Target, a tetratricopeptide repeat protein from Lysinibacillus: MLKNLEQLILSGNFKDAEALYHKIDFQQFHDQLISIAYDNSNILYYTFLHYLLIKEESVELHNLAFSLFVNALTPIEGAYHCALFHAERLVALTNEQDPETLEHLLFLSEVPDKLVSNEKALETCHKILALDPGNKYAKETFKKLAKKK

Starting antibody Fv, heavy and light chains: VH: EVQLLESGGGLVQPGGSLRLSCAASGFTFIGIDMSWVRQAPGKGLEWVSSILDFGGYTYYADSVKGRFTISRDNSKNTLYLQMNSLRAEDTAVYYCARPISSSSSKPRLGAVWGQGTTVTVSS VL: QAVLTQPASLSASPGASASLTCTLRSGINVGEYGIYWYQQKPGSPPQYLLRYQSDSLKQQGSGVPSRFSGSKDASANAGILLISGLQSEDEADYYCMINDNMRLVFGGGTKLTVL

Co-folded model of the target and the binder:
Amino acid sequence: MLKNLEQLILSGNFKDAEALYHKIDFQQFHDQLISIAYDNSNILYYTFLHYLLIKEESVELHNLAFSLFVNALTPIEGAYHCALFHAERLVALTNEQDPETLEHLLFLSEVPDKLVSNEKALETCHKILALDPGNKYAKETFKKLAKKK
Amino acid sequence: EVQLLESGGGLVQPGGSLRLSCAASGFTFIGIDMSWVRQAPGKGLEWVSSILDFGGYTYYADSVKGRFTISRDNSKNTLYLQMNSLRAEDTAVYYCARPISSSSSKPRLGAVWGQGTTVTVSS
Amino acid sequence: QAVLTQPASLSASPGASASLTCTLRSGINVGEYGIYWYQQKPGSPPQYLLRYQSDSLKQQGSGVPSRFSGSKDASANAGILLISGLQSEDEADYYCMINDNMRLVFGGGTKLTVL
Repeated sequence: MLKNLEQLILSGNFKDAEALYHKIDFQQFHDQLISIAYDNSNILYYTFLHYLLIKEESVELHNLAFSLFVNALTPIEGAYHCALFHAERLVALTNEQDPETLEHLLFLSEVPDKLVSNEKALETCHKILALDPGNKYAKETFKKLAKKK
Repeated sequence: EVQLLESGGGLVQPGGSLRLSCAASGFTFIGIDMSWVRQAPGKGLEWVSSILDFGGYTYYADSVKGRFTISRDNSKNTLYLQMNSLRAEDTAVYYCARPISSSSSKPRLGAVWGQGTTVTVSS
Repeated sequence: QAVLTQPASLSASPGASASLTCTLRSGINVGEYGIYWYQQKPGSPPQYLLRYQSDSLKQQGSGVPSRFSGSKDASANAGILLISGLQSEDEADYYCMINDNMRLVFGGGTKLTVL
């Protein structure tokens, strides 16, 4: 059985936490991290992801960091700004060629903090639709923003 | 005011299908994870399924996995539960809910439950 | 063994206190989970009461009186809902819940009777 990921992260034992990360598939790691962060809104859960990212940057770890901030850690001040950082990095890492990473920017244009301007969101919609013409999220976002001046 | 309103329940035969809907209002639906929780007559609460807002992550109780599909349409502030291959043991009141809240700080949005919609699976 | 065990019923007098327990099965530790509590009256949906992880990591539901409070008994491996100053309106079913790797697990519920 896996060791308690929470205990290792909160005690700063990132080396053993990394060993657990390598022993389970990524969705199991995602589920464990998100669920413990719901129970304890602690920035150390993100700090562990940063530790992993420094050693080997990946799209899936940036996606998890984004999900962590928009789902479990949203009570932390500045969570959506942290999510924006990871969304912008995701877009850069995929050379703006992955509709799913571009959708992160659309999500952030619709949160109350309004971190992505309507102009940027419309530009992002065009990029998504060029890659995936049937994308419902981009179509609905474009329609919503086109009503606004 | 925050509201969750379920619809789509009814009487269906075993093996049949139903699609439940949950209309959300009074809060920003985007960014909020959502769940379905059911309660059979005279019984306790049973979690059915959850969906995170972004990333496409969905979760199912073992009793419904492969038969039920949770989805959401953020442009309509609506959560869905597609129920296929229904069985008598699926008979319950189905609640749309946000049962989870984070542990600290002021609540962004606390836990909230809808009024429920009744599904009866009977021949 | 059920993941969460609650006594089926509990009775207490008006003005007294009720201590409702939510015991985790062996192999999982109450200290590692936030314990969520819900109240349900007949014919109504559940209502969120509070969540307790520790005294520094807790949340009271909106409009929930302070006479409802959470705690844990580590030696019993249990979450506890304390209701002080019992009123007749507190007569209801009470459920605990934990988030186990994004899978939610409810206890069987306790019917509280206020005599």

The site is mostly helical. Target F66, H104 and F107 surround heavy-chain F54, while the target stretch from Q27 to N40, with acidic D31 and D39, meets both antibody chains. Numbering is sequential along each chain, and residues without a chain label are the target's. Every complex here is a model, and every binding outcome is a prediction drawn from it.

The first variant changes light-chain Q to R at position 53, and predicted binding is stronger. In CDR-L2, the glutamine only grazes E6 and D39. Arginine forms salt bridges with both and lies against D39, so its reach and positive charge probably suit this acidic patch. This variant becomes the parent, the best design so far and the base for further mutations.

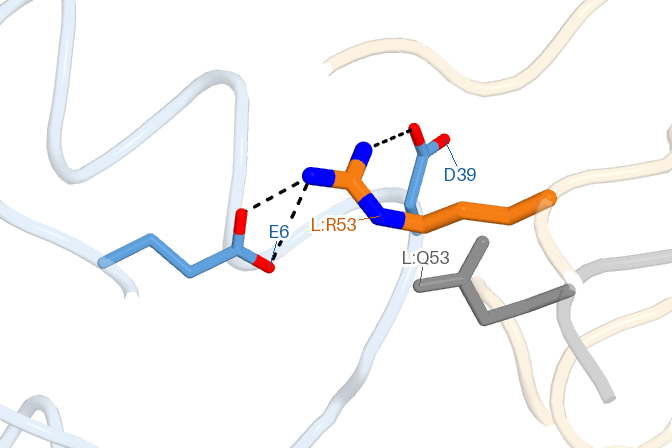
Light-chain Q to R at position 53 beside E6 and D39, with the old side chain gray, the new one orange and target residues blue. Throughout, dashed lines are the polar contacts of just the one model drawn; the discussion ignores those that don't recur across predictions.

Heavy-chain R to D at position 108 ranks lower than the parent. This CDR-H3 arginine hydrogen-bonds to Y80, whereas aspartate finds no lasting contact. The lost bond may matter, as may adding negative charge against an acidic site.

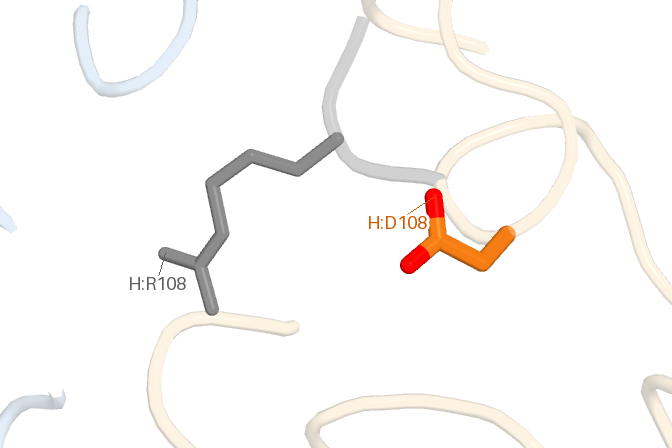
Heavy-chain R to D at position 108, with no target residue close enough to draw.

With light-chain G to Y at position 34, the modelled interaction gets much weaker. The CDR-L1 glycine makes a backbone hydrogen bond to D39, and tyrosine replaces this with packing. The pose shifts: heavy-chain F54 gains a backbone hydrogen bond to N71, but light-chain R53 loses its hold on D39 and heavy-chain R108 its bond to Y80. There seems to be little room for a bulky side chain here.

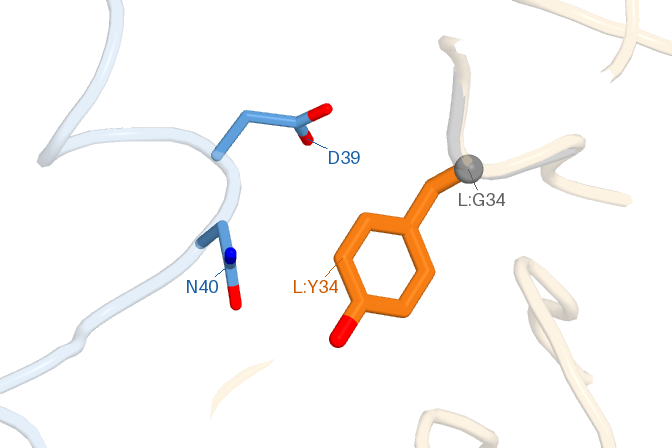
Light-chain G to Y at position 34, with D39 and N40.

Heavy-chain S to L at position 104 is predicted to be deleterious. Neither residue touches the target consistently, yet heavy-chain R108 loses its bond to Y80 and light-chain N99 comes away from S35. An indirect effect on CDR-H3 is possible, but the local contacts offer no explanation.

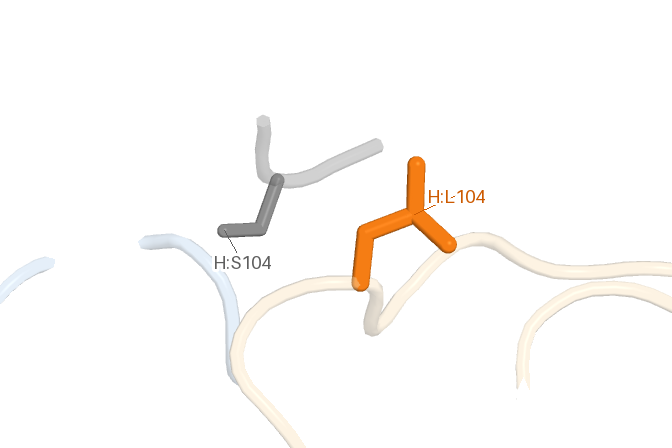
Heavy-chain S to L at position 104, with no target residue in range.

The next variant combines heavy-chain T to P at position 28, I to R at position 30 and S to G at position 105. Predicted binding is reduced. In CDR-H1, proline rests on F107 and E110, where threonine only brushed P112. Arginine trades isoleucine's contacts with F107 and E110 for salt bridges to E100 and E103 and contact with Y137, while position 105 stays clear of the target. The pose shifts, separating heavy-chain F54 from E103 and light-chain N101 from Q32. New salt bridges do not guarantee a gain, though no single mutation can be blamed.

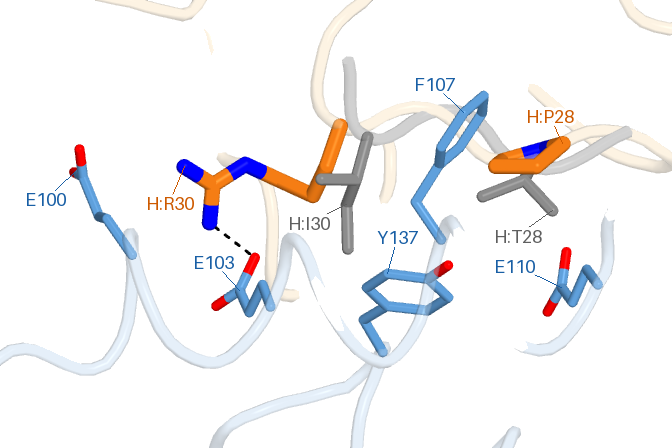
Heavy-chain I to R at position 30 and T to P at position 28, with E100, E103, F107, E110 and Y137.

Heavy-chain F to H at position 54, Y to K at position 57 and S to G at position 103 together rank far lower. In CDR-H2, phenylalanine nestles among F66, E103, H104 and F107, but histidine only skims E103 and H104. Lysine keeps tyrosine's contact with H30, glycine just reaches P75, and heavy-chain R108 loses Y80. The smaller, more polar ring at position 54 is the likeliest cause, although it is not tested alone.

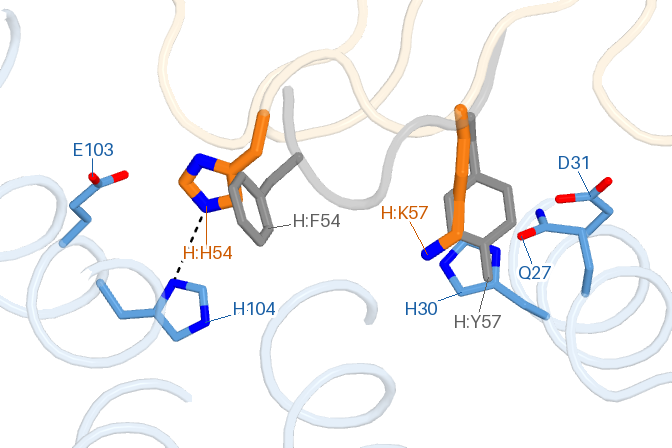
Heavy-chain F to H at position 54 and Y to K at position 57, with Q27, H30, D31, E103 and H104.

When heavy-chain F to I at position 54 and S to P at position 103 join light-chain N to D at position 101, predicted binding is much weaker. Isoleucine retains only F66 from phenylalanine's partners. Proline adds contact with P75, and aspartate keeps Q32 while also meeting the like-charged D31. That repulsion may contribute, but both replacements at heavy-chain position 54 suggest that this patch prefers a broad, nonpolar ring.

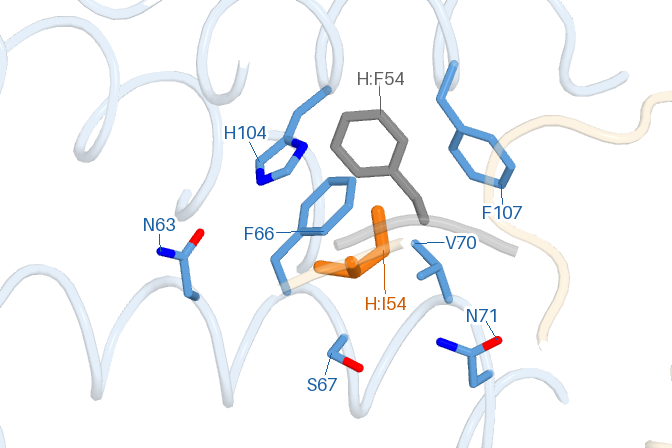
Heavy-chain F to I at position 54, among target residues including F66, V70, H104 and F107.

Light-chain N to H at position 99 reduces predicted binding. Locally, the CDR-L3 histidine keeps asparagine's packing against S35 and adds a hydrogen bond to it and contact with Y38. Light-chain Y33 also reaches K3, and light-chain N101 gains a backbone hydrogen bond to S35. However, light-chain G34 loses its bond to D39, heavy-chain F54 leaves E103 and heavy-chain R108 leaves Y80. Fitting the ring may cost more elsewhere than it earns here.

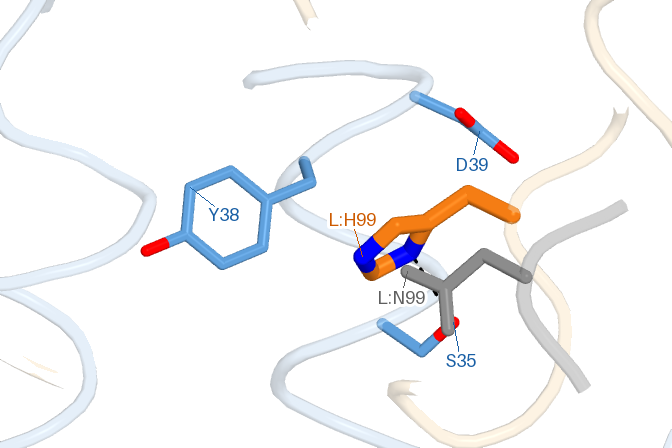
Light-chain N to H at position 99, with S35, Y38 and D39.

Heavy-chain I to R at position 30, D to F at position 33 and S to G at position 105 come next, and predicted binding is improved. Arginine lies along F107 and Y137, where isoleucine met F107 and E110. Phenylalanine gives up aspartate's hydrogen bond to Y38 and only grazes Y38 and N71, and position 105 still has no stable contact. Heavy-chain F54 exchanges E103 for V70, while the heavy-chain R108 bond to Y80 and the light-chain R53 salt bridge to D39 disappear.

The contacts do not readily explain the gain. The earlier variant with the same mutations at positions 30 and 105 ranked lower, so the difference lies in changing position 33, keeping threonine at position 28, or both. Removing an acidic group from the interface may help. All three mutations pass into the new parent.

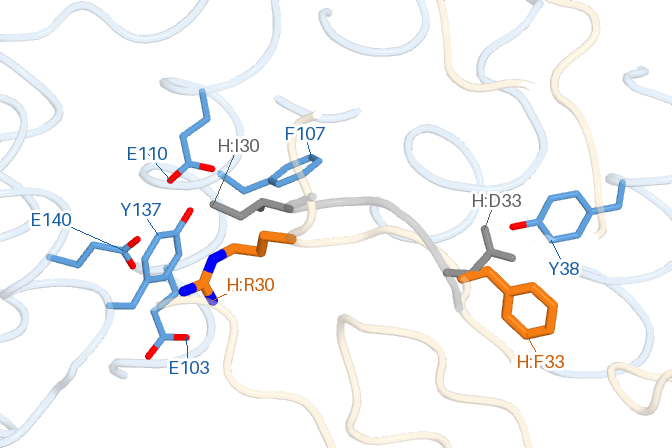
Heavy-chain I to R at position 30 and D to F at position 33, with Y38, E103, F107, E110, Y137 and E140.

For heavy-chain Y to L at position 57, the modelled interaction gets weaker. Tyrosine spans Q27 and H30, whereas leucine scarcely reaches H30. The longer, flat side chain probably covers this helix face better.

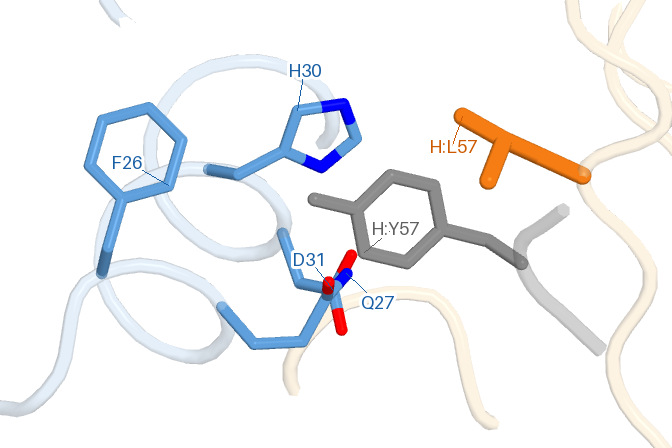
Heavy-chain Y to L at position 57, with F26, Q27, H30 and D31.

Heavy-chain P to G at position 107 is predicted to be neutral. Neither CDR-H3 residue has a steady partner on the target, and light-chain E32 loses contact with K3 at no evident cost. The parent is kept.

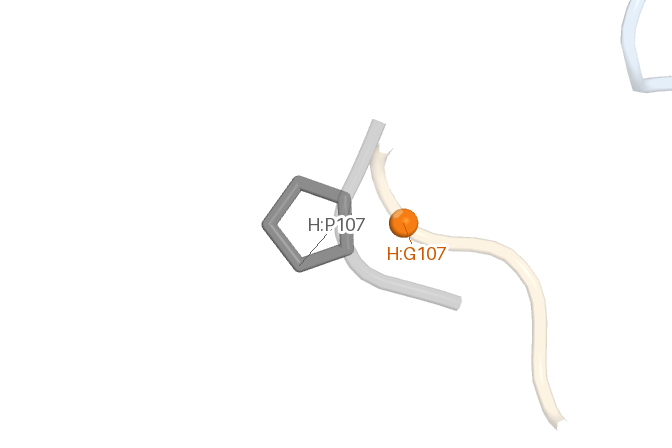
Heavy-chain P to G at position 107, with no target residue near enough to show.

A variant with heavy-chain F to L at position 33, heavy-chain Y to K at position 59 and light-chain E to D at position 32 ranks far lower. Lysine forms a salt bridge with D31, replacing tyrosine's hydrogen bond and packing. Leucine remains a marginal neighbour of Y38, aspartate keeps the contact with K3, and heavy-chain L52 loses N71. A charge pair may be a poor substitute for the tyrosine ring, but the three effects cannot be separated.

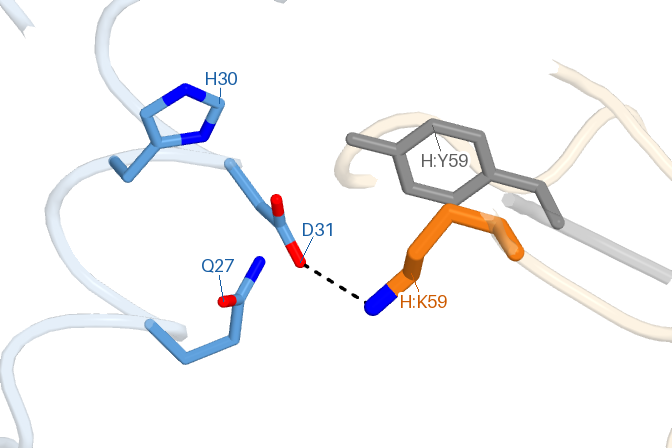
Heavy-chain Y to K at position 59, with Q27, H30 and D31.

Light-chain Y to T at position 33 leaves predicted binding essentially unchanged. Both residues merely brush D39. Neighbouring light-chain E32 swaps its contact with K3 for hydrogen bonds to N4 and Q7, apparently an even trade. The mutation is not carried forward.

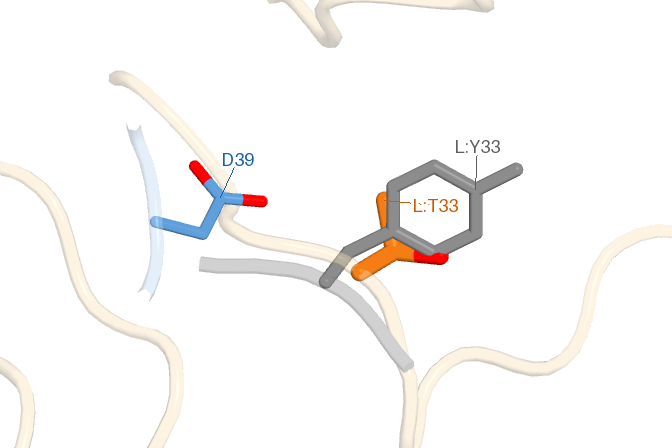
Light-chain Y to T at position 33, with D39.

Heavy-chain T to N at position 28 and Y to H at position 59, with light-chain G to L at position 34, give weaker predicted binding. Asparagine turns a faint contact with E110 into a hydrogen bond, histidine preserves both kinds of contact with D31, and light-chain N99 and N101 gain hydrogen bonds to S35. Leucine, like the earlier tyrosine, replaces glycine's backbone bond to D39 with packing. That shared loss makes it a plausible cause, though it is not isolated here.

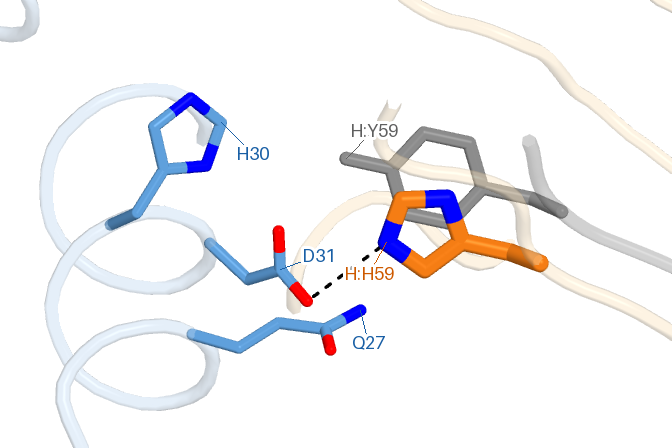
Heavy-chain Y to H at position 59, with Q27, H30 and D31.

The best design carries light-chain Q to R at position 53, plus heavy-chain I to R at position 30, D to F at position 33 and S to G at position 105. Its predicted binding is much stronger than that of the starting antibody, and its interface is modelled with confidence.

Final sequences: VH: EVQLLESGGGLVQPGGSLRLSCAASGFTFRGIFMSWVRQAPGKGLEWVSSILDFGGYTYYADSVKGRFTISRDNSKNTLYLQMNSLRAEDTAVYYCARPISSSSGKPRLGAVWGQGTTVTVSS VL: QAVLTQPASLSASPGASASLTCTLRSGINVGEYGIYWYQQKPGSPPQYLLRYRSDSLKQQGSGVPSRFSGSKDASANAGILLISGLQSEDEADYYCMINDNMRLVFGGGTKLTVL

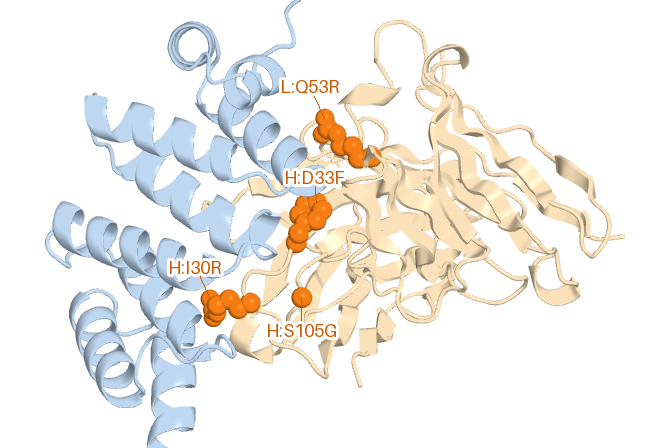
The whole final complex, with the target pale blue, the antibody pale orange and side chains that differ from the start as orange spheres.

Against this target, the predictions favor aromatic side chains in heavy-chain CDR-H2: F54 against target F66, V70, H104 and F107, Y57 across target Q27 and H30, and Y59 bonded to target D31. They also favor a long, positive side chain at light-chain position 53, near E6 and D39, and glycine at light-chain position 34. Heavy-chain R30, F33 and G105 are supported only as a set. Light-chain M102 and heavy-chain I100 provide nonpolar contact around Y38, and light-chain R51 bonds to the D39 backbone, but none of these is varied.

The predictions disfavor bulk at light-chain position 34, histidine at light-chain position 99, and loss of the CDR-H2 aromatics, as well as aspartate at heavy-chain position 108 and leucine at heavy-chain position 104. Extra hydrogen bonds or salt bridges do not reliably improve predicted binding when they displace existing contacts.